Antibody Fv design against a Glyoxalase/Bleomycin resistance protein/Dioxygenase superfamily protein

Target sequence: MTIRRVVPDIRCDDLDGSRRFYGLLGFVEVMNLGWVTTLASPSNPTAQLTLMGEDATAAVHPDMSIEVDDVDAVYATVVAAGAEIVHPLQDEEWGVRRFFVRDPNGQVVNVVGHL

Starting Fv, numbered sequentially along each chain (H: heavy, L: light; target residues have no prefix): VH: QVQLVQSGAEVKKPGSSVKVSCKASGGDLDLYTTGWVRQAPGQGLEWVGSVLPLLDTTNYARKFQGRVTITADKSSNIAYMELTSLRFEDTAVYYCARKQLRTFGYDDDDDDDLKEVWGQGTTVTVSS VL: QSALTQPPSASGSPGQSVTISCTGTYNKVGPYRLVSWYQQHAGKVPKLMIFENSKRPSGVPDRFSGSKSGNTASLTVSGLQAEDEADYYCSSIENSKNILVFGGGTKLTVL

All structures and binding effects described here are computed predictions rather than experimental results.

The first design, L:N27→R + L:L34→Y, ranks lower than the starting Fv. In CDR-L1, L:N27 hydrogen bonds to E93, and L:L34 rests against N32 and G34. The model cannot place the mutant reliably. Both replacements are larger, so crowding is possible, but the start remains the baseline without either being singled out.

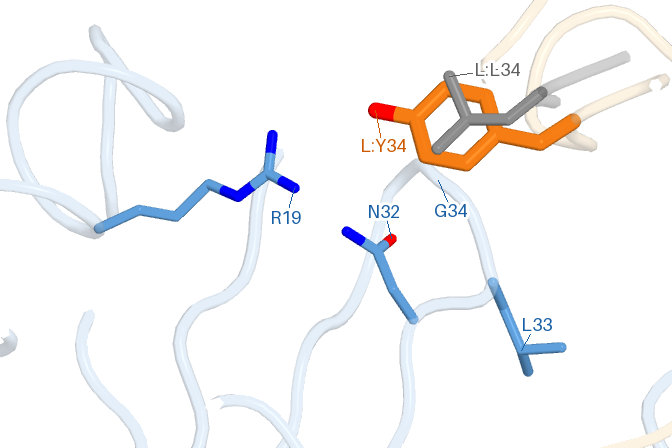
L:L34→Y near R19, N32, L33 and G34, with the old side chain gray, the new one orange and target residues blue. Only one of the repeated predictions is pictured each time, with dashes for its possible hydrogen bonds; the description keeps to bonds found in a majority of the models.

H:L52→K + H:T103→V is disfavored by the calculation. H:L52 in CDR-H2 lies against V30, and H:T103 in CDR-H3 against V28. No dependable pose emerges, though lysine would put a charge beside a nonpolar residue and valine removes a hydroxyl.

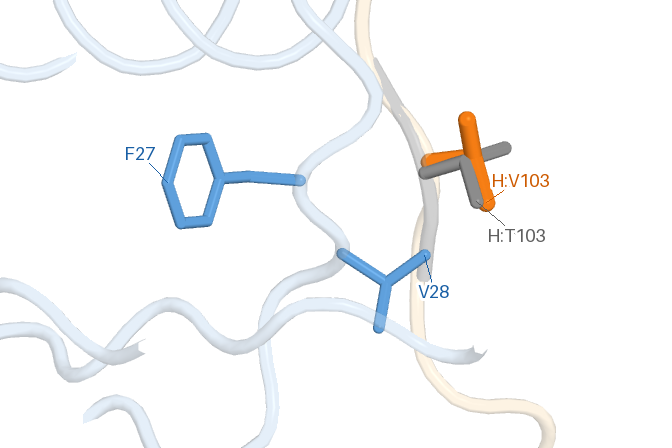
H:T103→V with F27 and V28.

With H:F104→R + L:R33→L, predicted affinity increases. H:F104 lay against R19, R20 and E29, whereas the arginine only grazes G23 and L24. L:R33 gives up a salt bridge with E93 and a contact with the target's L33, and its replacement makes no lasting contact. These local changes do not explain the gain, which may come from readjustment nearby. H:L31 now meets P42, H:R102 leans on R19, and L:K55 escapes the positive charge of R19, although L:E52 loses its salt bridge there. This becomes the baseline.

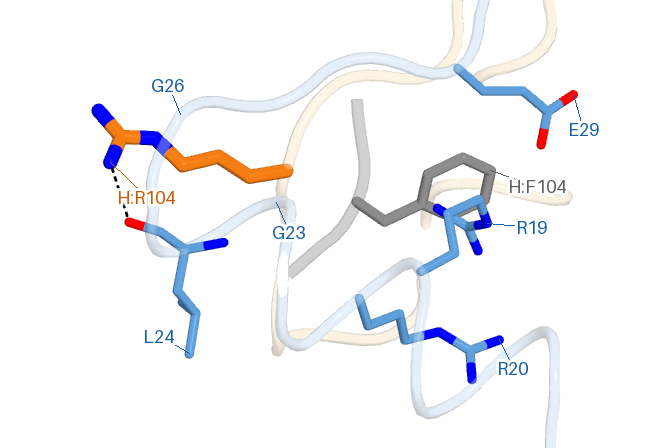
H:F104→R among R19, R20, G23, L24 and E29.

H:L31→R + L:K55→T ranks far worse. The pair replaces the CDR-H1 leucine lying on P42 and the CDR-L2 lysine that now forms a salt bridge with D16. The resulting pose is too uncertain to read, but arginine is a poor match for a proline ring, and threonine cannot supply the lost charge.

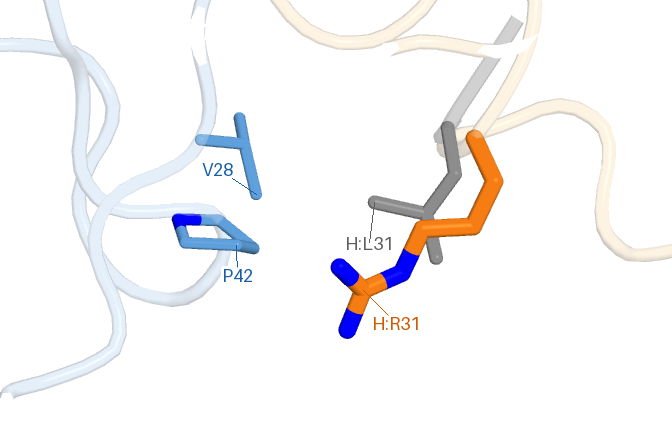
H:L31→R beside V28 and P42.

The CDR-L3 pair L:I93→H + L:S96→D is less likely to bind, by the model. Position L:93 only brushes the target with either residue. The aspartate keeps the serine's backbone-to-backbone hydrogen bond with W94, loses a second bond to that backbone, touches L33 and W94, and hydrogen bonds to H114. The cost of burying a charge among nonpolar groups may outweigh these additions, though the histidine could also be responsible.

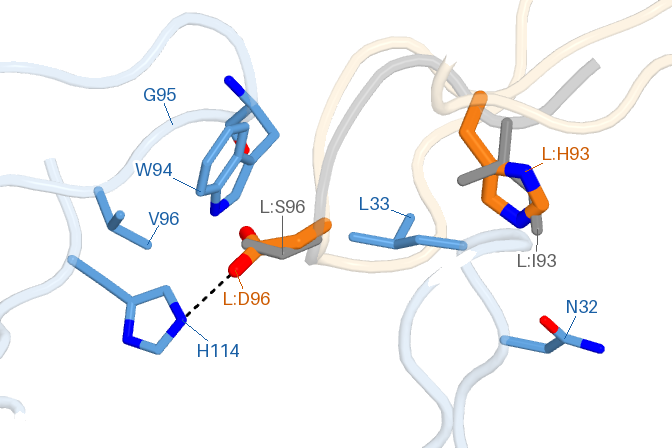
L:S96→D and L:I93→H near N32, L33, W94 and H114.

Predicted affinity decreases sharply with H:Y106→K + L:Y32→E. H:Y106 in CDR-H3 covered R20 and L24, while L:Y32 in CDR-L1 lay against W35 and hydrogen bonded to the E54 backbone. The model finds no trustworthy arrangement for the mutant. Each new charge would sit near a like one, lysine by R20 and glutamate by E54, so repulsion is plausible.

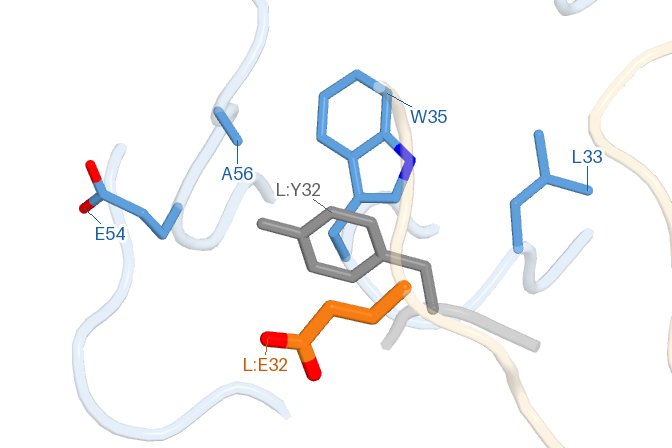
L:Y32→E with L33, W35, E54 and A56.

H:Y106→L + L:S96→I ranks higher and is carried forward. The leucine lets go of R20 and L24, showing that an improved design can do without the tyrosine's contacts. The isoleucine retains the backbone bond with W94 and nestles among M31, L33, W94, V96 and H114. This largely hydrophobic patch probably suits it better than serine or aspartate, although the two mutations are not tested separately. H:T103 also gains a hydrogen bond to the F27 backbone.

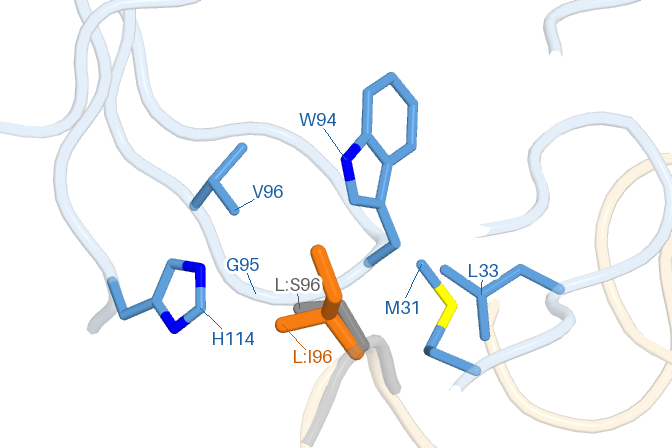
L:S96→I among M31, L33, W94, V96 and H114.

The calculation strongly disfavors H:T103→V + L:V29→N. Valine resembles threonine in shape but has no hydroxyl to bond with the F27 backbone. The pose shifts, the valine leaves V28 for R20, and H:L101 moves from V28 to R19. L:29 has no stable contact before or after, which points toward the CDR-H3 mutation as the cause.

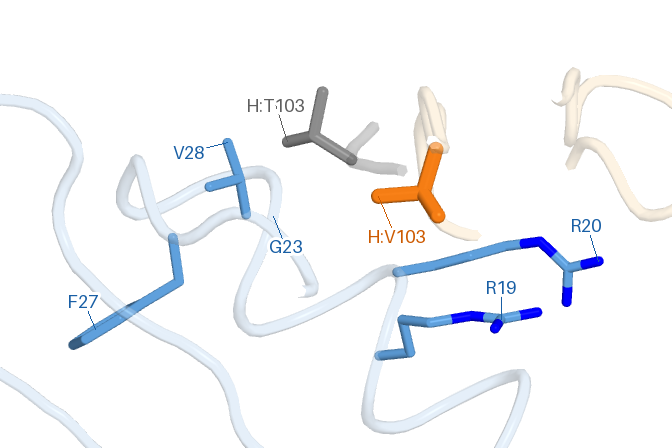
H:T103→V with R19, R20, F27 and V28.

H:T103→D + L:Y32→Q also ranks much lower. Aspartate stays against V28 but loses the F27 bond, perhaps because a carboxylate cannot donate a hydrogen bond as a hydroxyl does. H:D111 also loses its backbone bond to R19. The glutamine reaches G34, whereas L:Y32 has no persistent contact in this baseline, so the visible losses lie in CDR-H3.

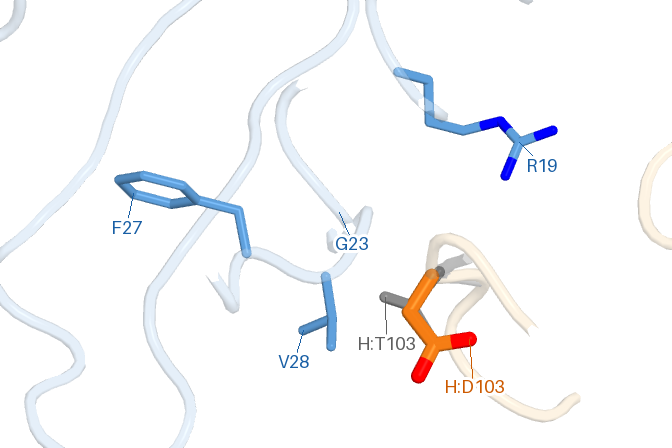
H:T103→D near R19, G23, F27 and V28.

H:T33→R + L:N98→M is favored by the calculation and becomes the baseline. H:T33 in CDR-H1 made no regular contact, but the longer arginine reaches the V30 backbone with a hydrogen bond. In CDR-L3, L:N98 only skimmed V30 and M31, while the flexible, nonpolar methionine settles against M31. Either or both may help by tightening the fit along this target strand.

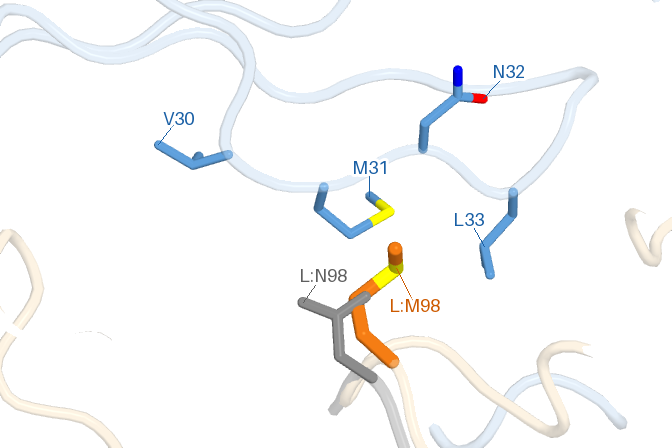
L:N98→M beside V30, M31, N32 and L33.

H:R33→E + H:T103→Y ranks worse. Glutamate loses the V30 bond and disengages. Tyrosine lies against R19 and R20, giving up the threonine's V28 contact and its hydrogen bonds with R19 and F27, and H:L101 leaves V28 as well. The ring may be too bulky for the threonine's site. L:E52 regains a salt bridge with R19, but the baseline stays ahead.

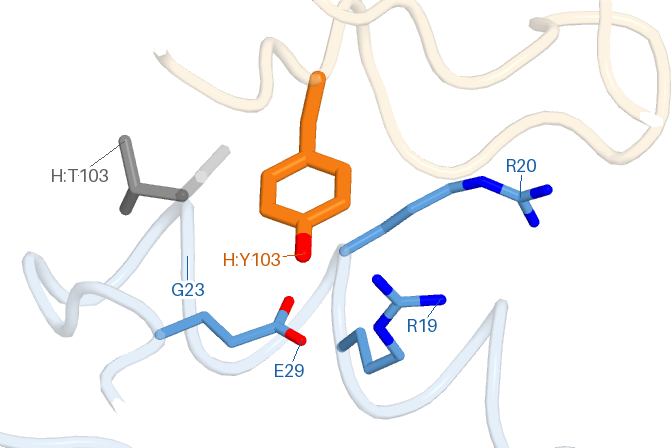
H:T103→Y with R19, R20, G23 and E29, the old binder overlaid on the new pose.

L:V29→N + L:Y32→H leaves predicted affinity about the same. The asparagine lightly touches E93 and W94. L:Y32 contacts W35, A56, T57 and E93 in the current baseline, and histidine holds none of them, so these contacts appear dispensable. Tolerance of L:V29→N here adds to the suspicion that H:T103→V caused the earlier drop.

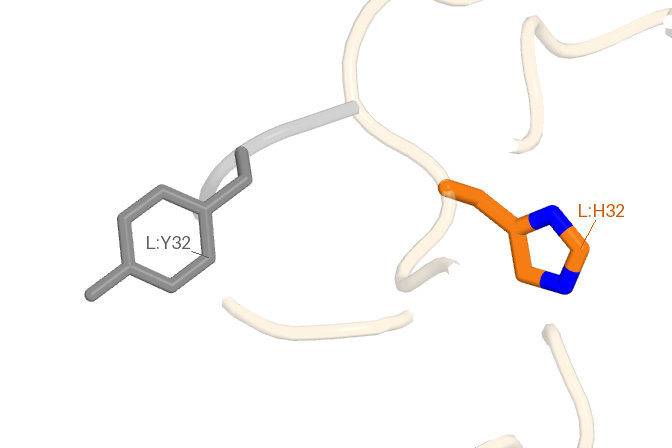
L:Y32→H, the old binder overlaid on the new pose, with no target residue close enough to draw.

For L:G30→R + L:Y32→H, the ranking is essentially unchanged. The arginine, like the glycine, finds no steady partner, and the histidine keeps only W35. H:L101 trades V28 for R19 and E29 at no evident net cost. The baseline is retained.

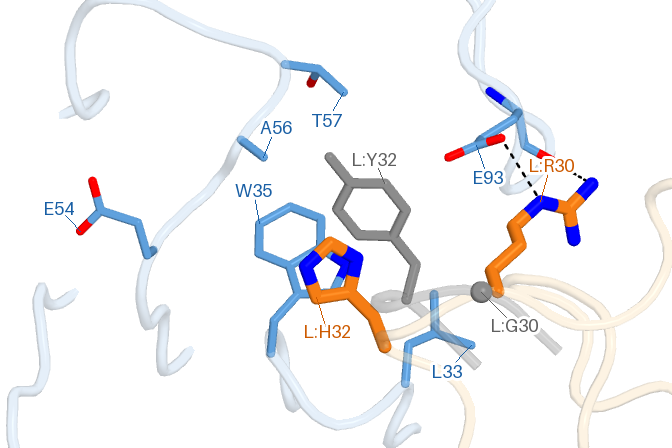
L:Y32→H and L:G30→R near W35, A56, T57 and E93.

L:V29→N + L:G30→R ranks about level with the baseline. Neither original residue engages the target. The asparagine now brushes E93 and the arginine brushes T57 and E93, without a salt bridge. This part of CDR-L1 seems too peripheral for these mutations to matter much.

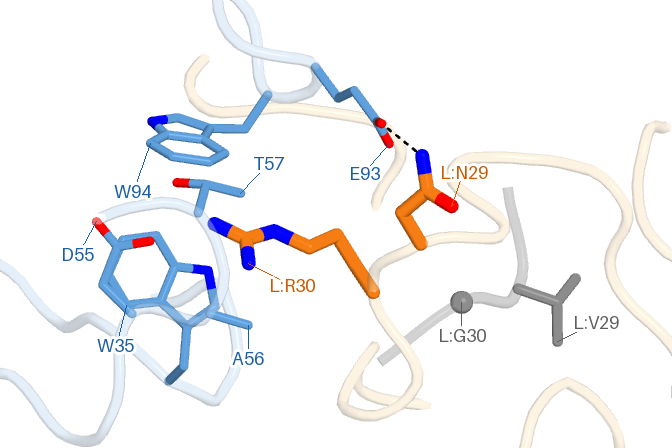
L:G30→R and L:V29→N near W35, T57, E93 and W94.

The best design overall carries H:T33→R + H:F104→R + H:Y106→L + L:R33→L + L:S96→I + L:N98→M. It ranks far higher than the start, and its interface is predicted with confidence.

Final Fv: VH: QVQLVQSGAEVKKPGSSVKVSCKASGGDLDLYRTGWVRQAPGQGLEWVGSVLPLLDTTNYARKFQGRVTITADKSSNIAYMELTSLRFEDTAVYYCARKQLRTRGLDDDDDDDLKEVWGQGTTVTVSS VL: QSALTQPPSASGSPGQSVTISCTGTYNKVGPYLLVSWYQQHAGKVPKLMIFENSKRPSGVPDRFSGSKSGNTASLTVSGLQAEDEADYYCSSIENIKMILVFGGGTKLTVL

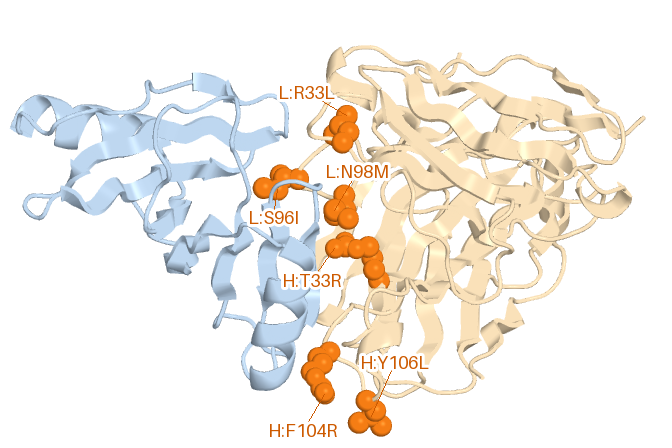
The whole final complex, with the target pale blue, the binder pale orange and side chains that differ from the start as orange spheres.

The predictions favor a binder that combines backbone hydrogen bonds along F27 to V30 with nonpolar cover of the neighboring surface. That means a small hydroxyl-bearing threonine at H:103, a long donor such as arginine at H:33, and hydrophobic side chains at L:96 and L:98 against the patch formed by M31, L33, W94 and V96. Leucines at H:31, H:52, H:54 and H:55 cover V30, P42 and P45, and L:L34 covers N32 to G34. Arginine at H:104 and leucines at H:106 and L:33 belong to favored pairs, though their contacts do not show why. Salt bridges join H:R102 to E29, H:D112 to R19 and R20, and L:K55 to D16.

The calculation disfavors designs that replace H:T103 with valine, aspartate or tyrosine, put charges at H:31, H:52 or L:96, or place lysine at H:106 and glutamate at L:32 near like charges. Because the mutations come in pairs, each of these is a caution rather than an isolated effect. L:29 and L:30 appear tolerant, as does histidine at L:32, but they offer no predicted gain.